# Nanobody variants against Peptidase M23

Target, Peptidase M23 from an unclassified Streptomyces: MNRLMRHSVTALAAAAFAVGGLAGTAQAAPAAPSGGDPTLTDVYIWATGVNLRQHPTRNSNVLAVRSTYWLDAVCQKRGEYVHDPAVGGNSWWTAVQEFSGSDIAWVNNLYLRGGEKIAGVPDC

Starting nanobody, numbered sequentially along the chain: QLQLVESGGGLVQAGGSLRLSCTASGSTILEGWFRQGPGKEREFVAYIVVGSGITYYADSVKGRFTISRDNAKNTLYLQMNSLKSEDTAVYYCAALDDSTYTSFVWGKGTRVTVSS

Modelled complex:
């Protein structure tokens, strides 16, 4: 239930971007998932084709790919600086519990709603 | 390389309590407990963010299990109360080391059996 609602909401909200826009681009927020994990902070991938990685660096295995998708965040820390010419740059990465079998994956904050460093996600 | 050593597993009657320990050989930034029951996938139990002390729990253990740590001993704990047969599993501690590029390091696990 919880994760499936995020997929549905994500599809409805993803109208504008094939490759993510600028961090903090204003658009109507999808409704927060009902029945999500109440202990973890929800974060939102606003872009398409975003890699969830084994380490907070592009020099690590891709564990999953998500587009316009809600995730459960655990903490955030600095890792590799990522520059995307269409979007900007960011050195902050968020550890997410999304993925069966891995338990933690990393996503660069450039592709998450909430600016350079996401309010409400604790520092690791 | 960061190493994690669990202990404290054993046989306990339903309704009983058990405390698991995990000693880390180096600095960590996030620590957690996971478990794998017979024929099941490994599942999240609890996290603690080392710097802030913020904790998270799976719904199935909230109010019964408490994660904590002793910073001086670099040791993670899981206090398990009101144990149920469905808590039977191998319990693993996991940690992210204190470096720029991290992934979970896993302990070898400690077995908990809850009997009726």
């Amino acid at each position: 239930m919880n994760r499936l609602m995020r997929h549905s909401v994500t599809a409805l909200a993803a109208a504008a971007f094939a490759v993510g826009g600028l961090a903090g681009t204003a658009q109507a927020a999808p409704a927060a998932p009902s029945g999500g994990d109440p202990t973890l902070t929800d974060v939102y991938i606003w872009a398409t084709g975003v890699n969830l990685r084994q380490h907070p660096t592009r020099n690590s295995n891709v564990l999953a790919v998500r587009s316009t998708y809600w995730l459960d965040a655990v903490c955030q820390k600095r890792g590799e600086y990522v520059h995307d010419p269409a979007v900007g740059g960011n050195s902050w990465w968020t550890a997410v519990q999304e993925f069966s079998g891995s338990d933690i994956a990393w996503v660069n904050n450039l592709y998450l709603r909430g600016g350079e460093k996401i309010a409400g996600v604790p520092d690791c | 390389q960061l190493q994690l050593v669990e202990s404290g597993g054993g046989l306990v009657q339903a309704g009983g309590s058990l405390r698991l320990s995990c000693t880390a050989s180096g600095s960590t930034i996030l620590e957690g407990w996971f478990r794998q029951g017979p024929g099941k996938e490994r599942e999240f139990v609890a996290y603690i963010v080392v710097g802030s002390g913020i904790t998270y729990y799976a719904d199935s253990v909230k109010g019964r299990f408490t994660i904590s740590r002793d910073n001086a001993k670099n040791t993670l704990y899981l206090q398990m109360n009101s144990l149920k047969s469905e808590d039977t599993a191998v319990y693993y501690c996991a940690a992210l080391d204190d470096s720029t590029y991290t992934s979970f390091v896993w302990g070898k696990g400690t077995r908990v059996t809850v009997s009726s």

All structures and binding outcomes described here were computed, not measured.

1. F104L changed a residue in the binder's CDR3 loop whose ring lay against target Asp103 and Ile104. Applied to the starting design, it was predicted to disfavor binding. No reliable pose emerged, but leucine probably gave up some of the ring's packing and offered nothing in exchange.

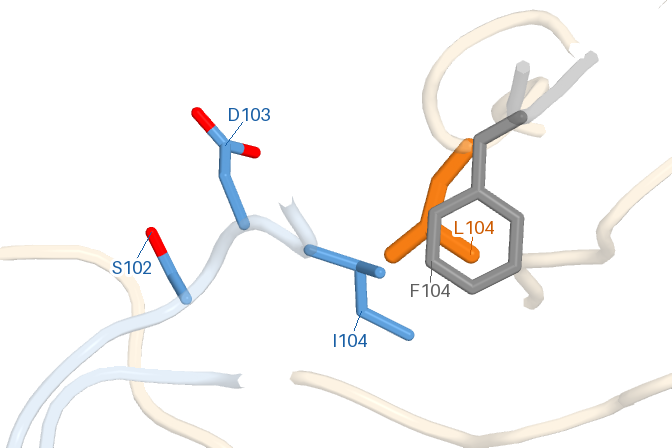
F104L, with the old side chain in gray, the new one in orange, and target Ser102, Asp103 and Ile104 in blue. Each close-up shows one of several predicted models, with close polar atoms joined by dashes; only those that persist from model to model count as bonds in the text.

2. Y47F removed the hydroxyl from a framework tyrosine that rested on target Val74 and Ile104 and hydrogen-bonded to Gln97. Against this target, the substitution was computed to be unfavorable. The binder could not be placed with confidence; since the ring was retained, the missing hydrogen bond was the likely cost.

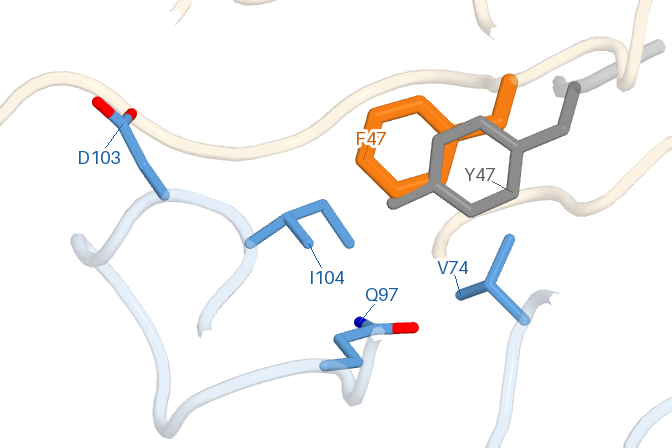
Y47F beside target Val74, Gln97 and Ile104.

3. I29M/Y47F/F104H altered both of those aromatics along with Ile29 in CDR1, which touched target Lys77 and Cys124. In this binder, the combination sharply reduced predicted binding, and the pose was uncertain. The loss exceeded that of Y47F alone, suggesting a further cost from one or both of the other substitutions.

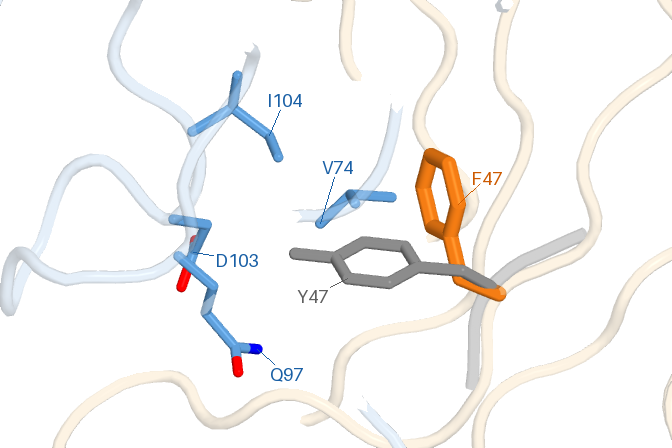
Y47F, laid onto the earlier design's pose, near target Val74, Gln97 and Ile104.

4. V49A/Y56H/S99T involved Val49, which contacted target Cys75 and Cys124, and Ser99, which had no steady partner. Tyr56, at the edge of CDR2, lay across target Thr39, Leu40 and Val74 and hydrogen-bonded to the Val74 backbone. Applied to the running best, still the starting design, the set was predicted to strongly disfavor binding. There was no dependable pose, though shrinking two packing side chains at once was a plausible cause.

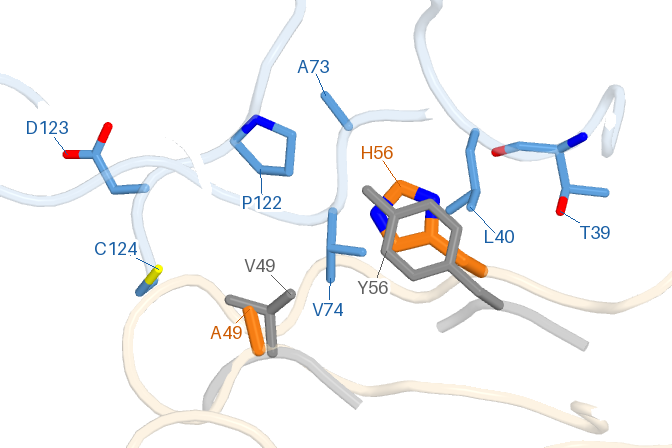
Y56H and V49A with target Thr39, Leu40, Val74 and Cys124.

5. Y56D exchanged that same tyrosine, on the target's Leu40 and Val74 patch, for a short acid. The prediction was highly unfavorable and left the complex unresolved. Aspartate would bring charge to a largely nonpolar surface, with neither the ring nor the reach of tyrosine.

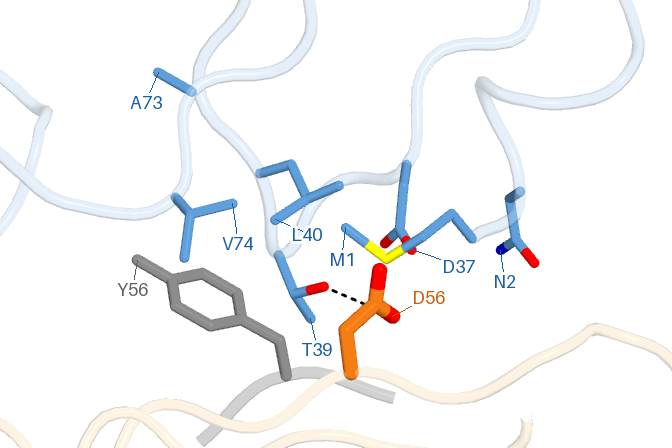
Y56D near target Asp37, Thr39, Leu40 and Val74.

6. I29L moved the branch point of the side chain touching target Lys77 and Cys124. In this binder, it did not appreciably alter predicted binding, and Ile29 was kept. Leucine contacted only Lys77, while backbone hydrogen bonds appeared from binder Thr100 to target His55 and from binder Phe104 to target Asp103. These small changes may have offset one another.

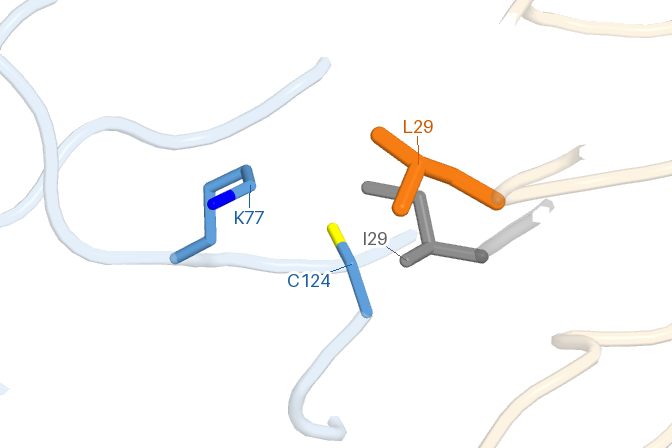
I29L beside target Lys77 and Cys124.

7. Y47S put a small hydroxyl side chain in place of the tyrosine that met target Val74, Ile104 and Gln97. Applied to the running best, it was expected to disfavor binding heavily, and no trustworthy pose was found. Serine was probably too short for either the packing or the hydrogen bond, which would explain a larger penalty than with phenylalanine.

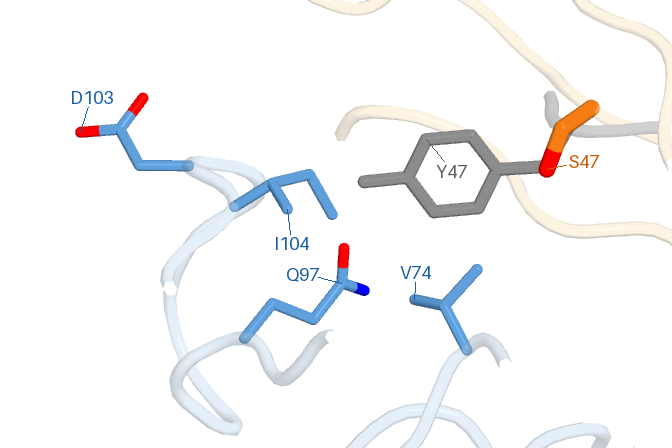
Y47S with target Val74, Gln97 and Ile104.

8. Y56E placed a longer acid where tyrosine covered target Thr39, Leu40 and Val74. For this target, it was modelled as very unfavorable. The binder's position was again uncertain, and one more methylene than aspartate apparently did not remedy the charge or the missing ring.

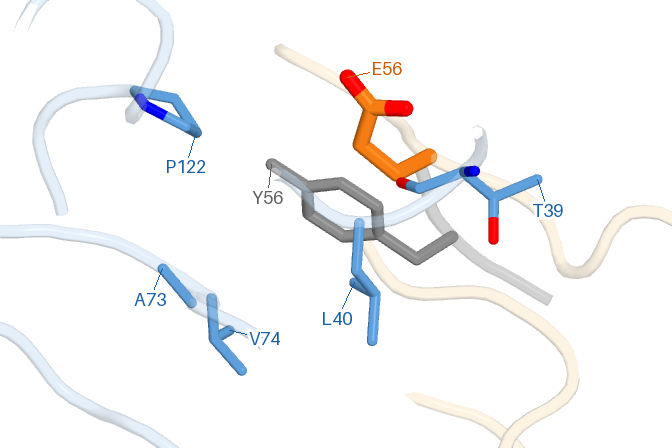
Y56E near target Thr39, Leu40 and Val74.

9. Y56T offered the same target patch a small, neutral side chain. In this binder, it greatly reduced computed binding, with no settled pose. Charge alone therefore seemed insufficient to explain the results at position 56, and the lost tyrosine contacts were the likelier common cause.

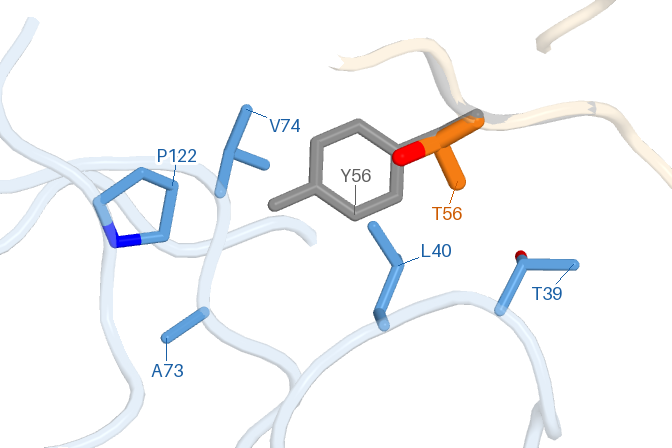
Y56T, laid onto the earlier design's pose, beside target Thr39, Leu40 and Val74.

10. Y56R/L96F/Y101E replaced that tyrosine together with two CDR3 residues: Leu96, which grazed target Trp106, and Tyr101, which leaned on target Pro56. Applied to the running best, the trio was predicted to strongly disfavor binding. No contacts could be reliably assigned. Losing Tyr56 may have been enough, so the variant said little about the other two positions.

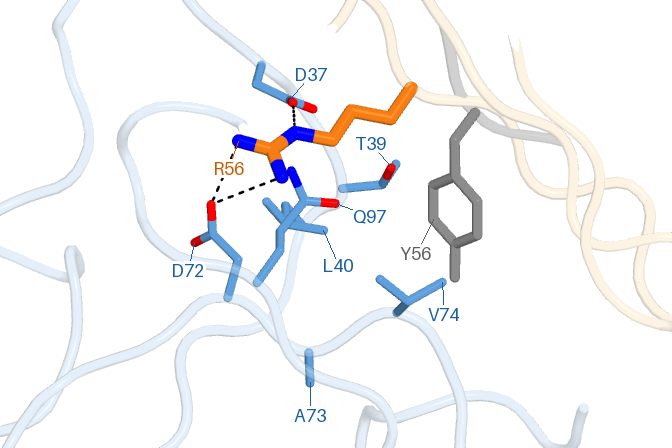
Y56R among target Asp37, Thr39, Leu40, Asp72 and Val74.

11. T100L put a larger, nonpolar side chain at a CDR3 position that had no steady target contact. The prediction was highly favorable, and the variant became the running best. Leu100 settled against target Thr57 and Gly79, binder Asp98 formed a salt bridge with target Lys77, and binder Arg42 reached target Gly101. Binder Tyr101 traded its packing on target Pro56 for a hydrogen bond to target Asn59. The gain probably reflected a reseating of the loop as well as the leucine's own contacts.

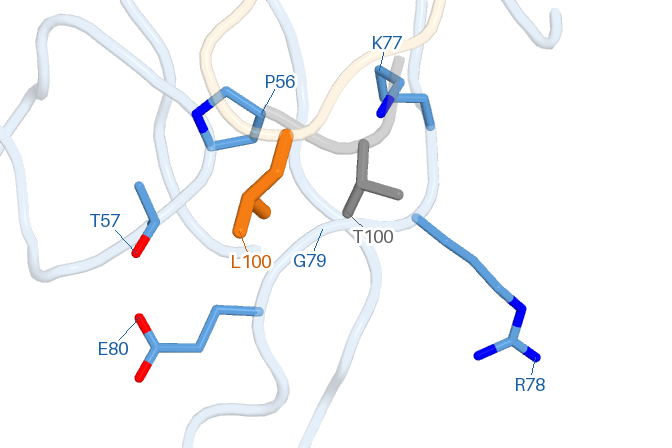
T100L with target Pro56, Thr57, Lys77 and Gly79.

12. F104L, now alongside Leu100, again removed the ring lying on target Asp103 and Ile104. In this binder, it greatly reduced predicted binding. Leu104 held on to target Ile104 but lost Asp103, suggesting that it covered this stretch less well than the flat ring.

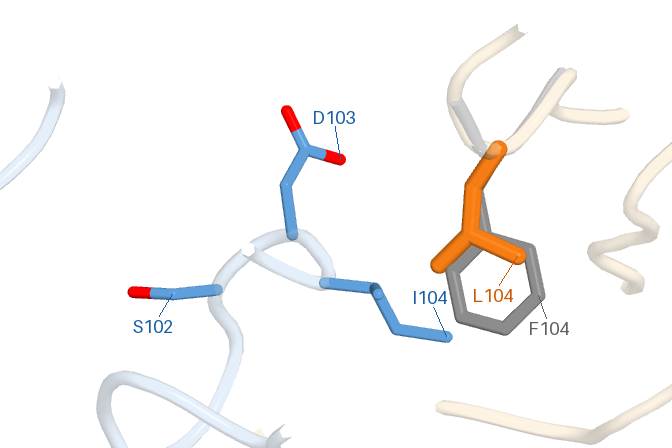
F104L beside target Ser102, Asp103 and Ile104.

13. G51N added a side chain to a CDR2 glycine with no steady partner on the target. Applied to the running best, it was predicted to favor binding and was carried forward. Asn51 only brushed Cys124, the last residue of the target chain. A polar amide might suit that chain end, but so light a contact did not fully explain the gain.

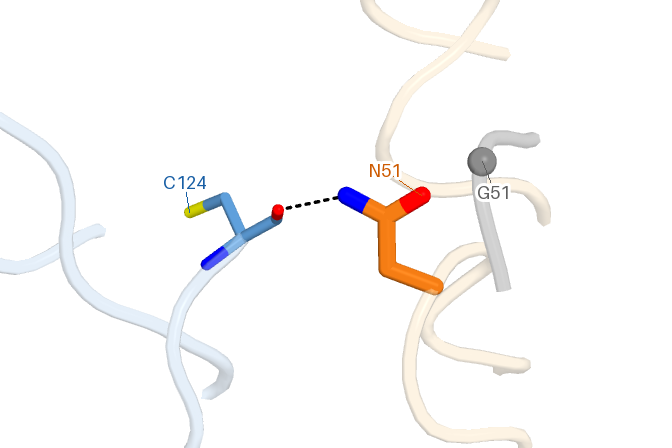
G51N next to target Cys124.

14. I29D/Y56W/Y101H changed Ile29, on target Lys77 and Cys124, and Tyr56, on the patch around target Val74. Tyr101 by now lay against target His55 and Thr57, with a backbone hydrogen bond to His55 and a hydrogen bond to Asn59. The combination was computed to be very unfavorable and gave no credible pose. Tryptophan may have been too bulky and lacked the tyrosine hydroxyl, but its share of the loss could not be separated.

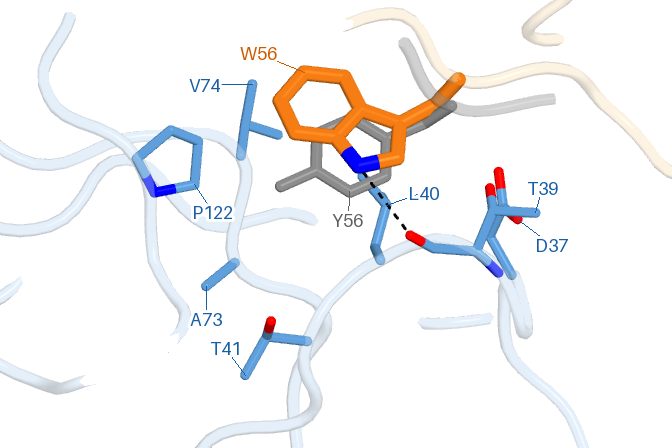
Y56W near target Thr39, Leu40 and Val74.

15. F104L was next made with Leu100 and Asn51 both present, where Phe104 contacted target Asp103 and Ile104 and made a backbone hydrogen bond to Asp103. In this binder, it sharply reduced modelled binding. Leucine touched both residues, but the hydrogen bond was gone. Binder Tyr47 also shifted from target Gln97 to Ile104, and binder Leu100 left target Thr57, so the poorer fit seemed to spread across the interface.

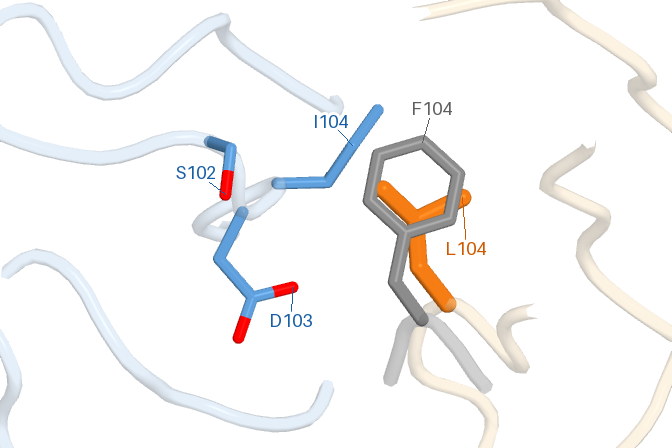
F104L with target Ser102, Asp103 and Ile104.

16. N51S/T102S/F104L combined that substitution with changes to Asn51, which grazed target Cys124, and Thr102, which rested on target Pro56 and Trp106 and made a backbone hydrogen bond to His55. Applied to the running best, the set was predicted to strongly disfavor binding. Ser51 skimmed target Asp123 and Cys124, binder Ser102 kept only its backbone bond, and Leu104 retained packing without a hydrogen bond. Contacts elsewhere were both gained and lost, and F104L alone could have accounted for the result.

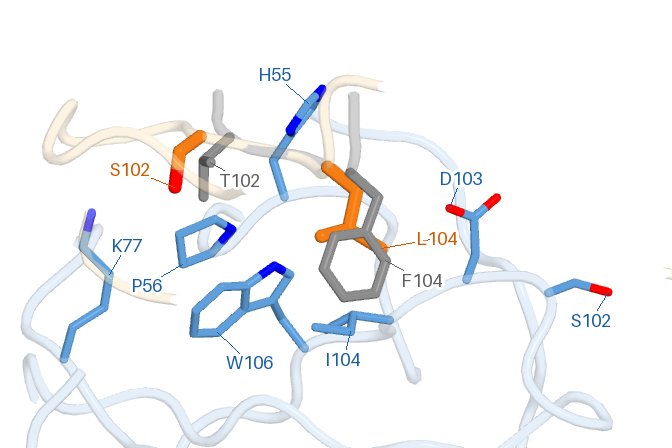
T102S and F104L near target His55, Pro56, Asp103, Ile104 and Trp106.

17. D98Y replaced the CDR3 aspartate that paired with target Lys77. Against this target, it was computed to be highly unfavorable, and the binder had no well-defined placement. Loss of the salt bridge was the simplest explanation, although the large ring might also have disturbed the loop.

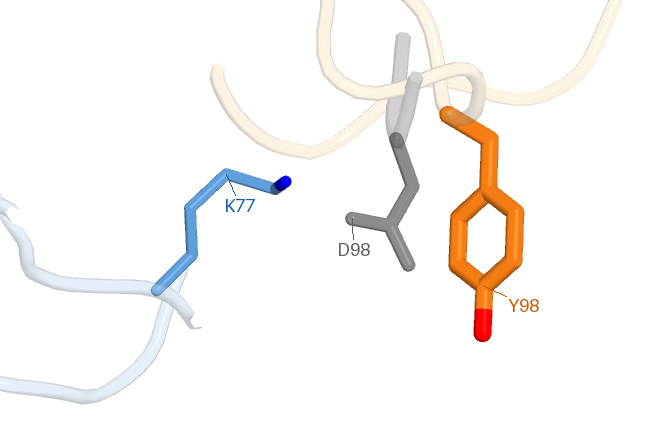
D98Y, laid onto the earlier design's pose, beside target Lys77.

18. V49Y/L96V/F104N enlarged Val49, on target Cys124, shortened Leu96, now resting on target Trp106, and put an amide in place of the ring on target Asp103 and Ile104. In this binder, the three together greatly reduced predicted binding. Crowding at position 49 or lost packing at 96 was plausible, but with no reliable pose and three simultaneous changes, the cause stayed open.

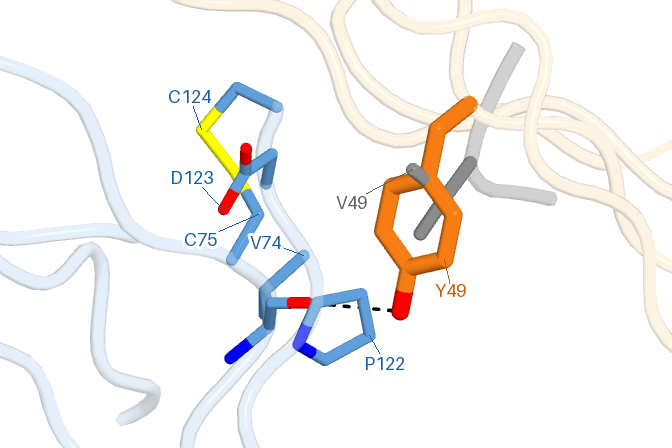
V49Y among target Val74, Cys75, Pro122 and Cys124.

19. L100E/T102S/F104N made three CDR3 residues more polar. Leu100 had contacted target Thr57 and Gly79, Thr102 had met target His55, Pro56 and Trp106, and Phe104 had covered target Asp103 and Ile104. Applied to the running best, the set was predicted to favor binding and was kept. Asn104 preserved both packing contacts and hydrogen-bonded to the backbone of target Ile104, which a leucine side chain cannot do. Binder Ser102 hydrogen-bonded to target Lys77 and lay against target Trp106, while Glu100 only brushed target Pro56 and Lys77. Several framework contacts also shifted. The new hydrogen bonds probably outweighed the lost packing, though no single substitution could be credited.

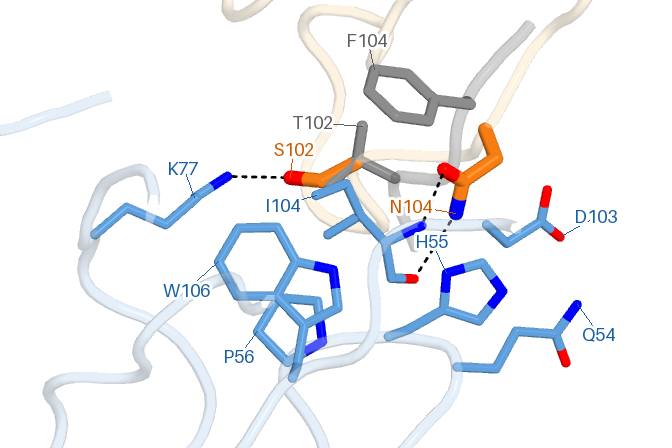
T102S and F104N with target His55, Lys77, Asp103, Ile104 and Trp106.

The best design overall carried G51N/T100E/T102S/F104N relative to the start. It was predicted to bind far better than the starting nanobody, with a confidently modelled interface.

Final sequence: QLQLVESGGGLVQAGGSLRLSCTASGSTILEGWFRQGPGKEREFVAYIVVNSGITYYADSVKGRFTISRDNAKNTLYLQMNSLKSEDTAVYYCAALDDSEYSSNVWGKGTRVTVSS

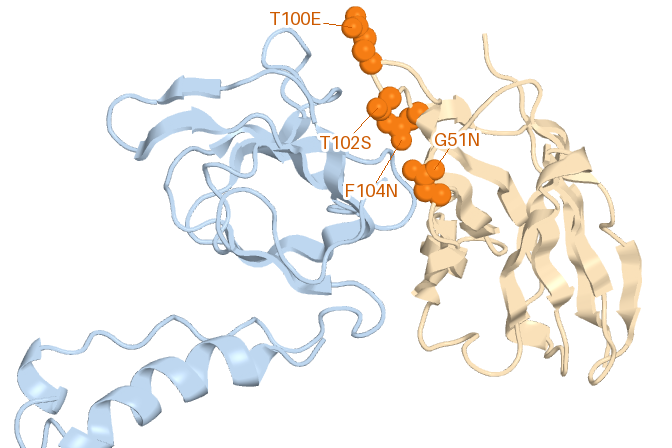
The whole final complex, with the target in pale blue, the binder in pale orange and the side chains that differ from the start as orange spheres.

Overall, the predictions favored tyrosines at binder positions 47 and 56, covering the target's nonpolar Leu40, Val74 and Ile104 while hydrogen-bonding to its Gln97 and the Val74 backbone. The best design surrounded them with aliphatic side chains: Ile29 and Val49 on target Cys124, and Leu96 on target Ile104 and Trp106. Asparagine was preferred to glycine at 51, where it ultimately hydrogen-bonded to the target Cys124 backbone.

In CDR3, the predictions favored keeping Asp98 and engaging the target around His55, Lys77 and Ile104. Leu100 with Thr102 and Phe104 served well, and the polar set of Glu100, Ser102 and Asn104 served better as a unit. They argued against replacing either Tyr47 or Tyr56, against tyrosine at 98, and against leucine at 104 in every background tried.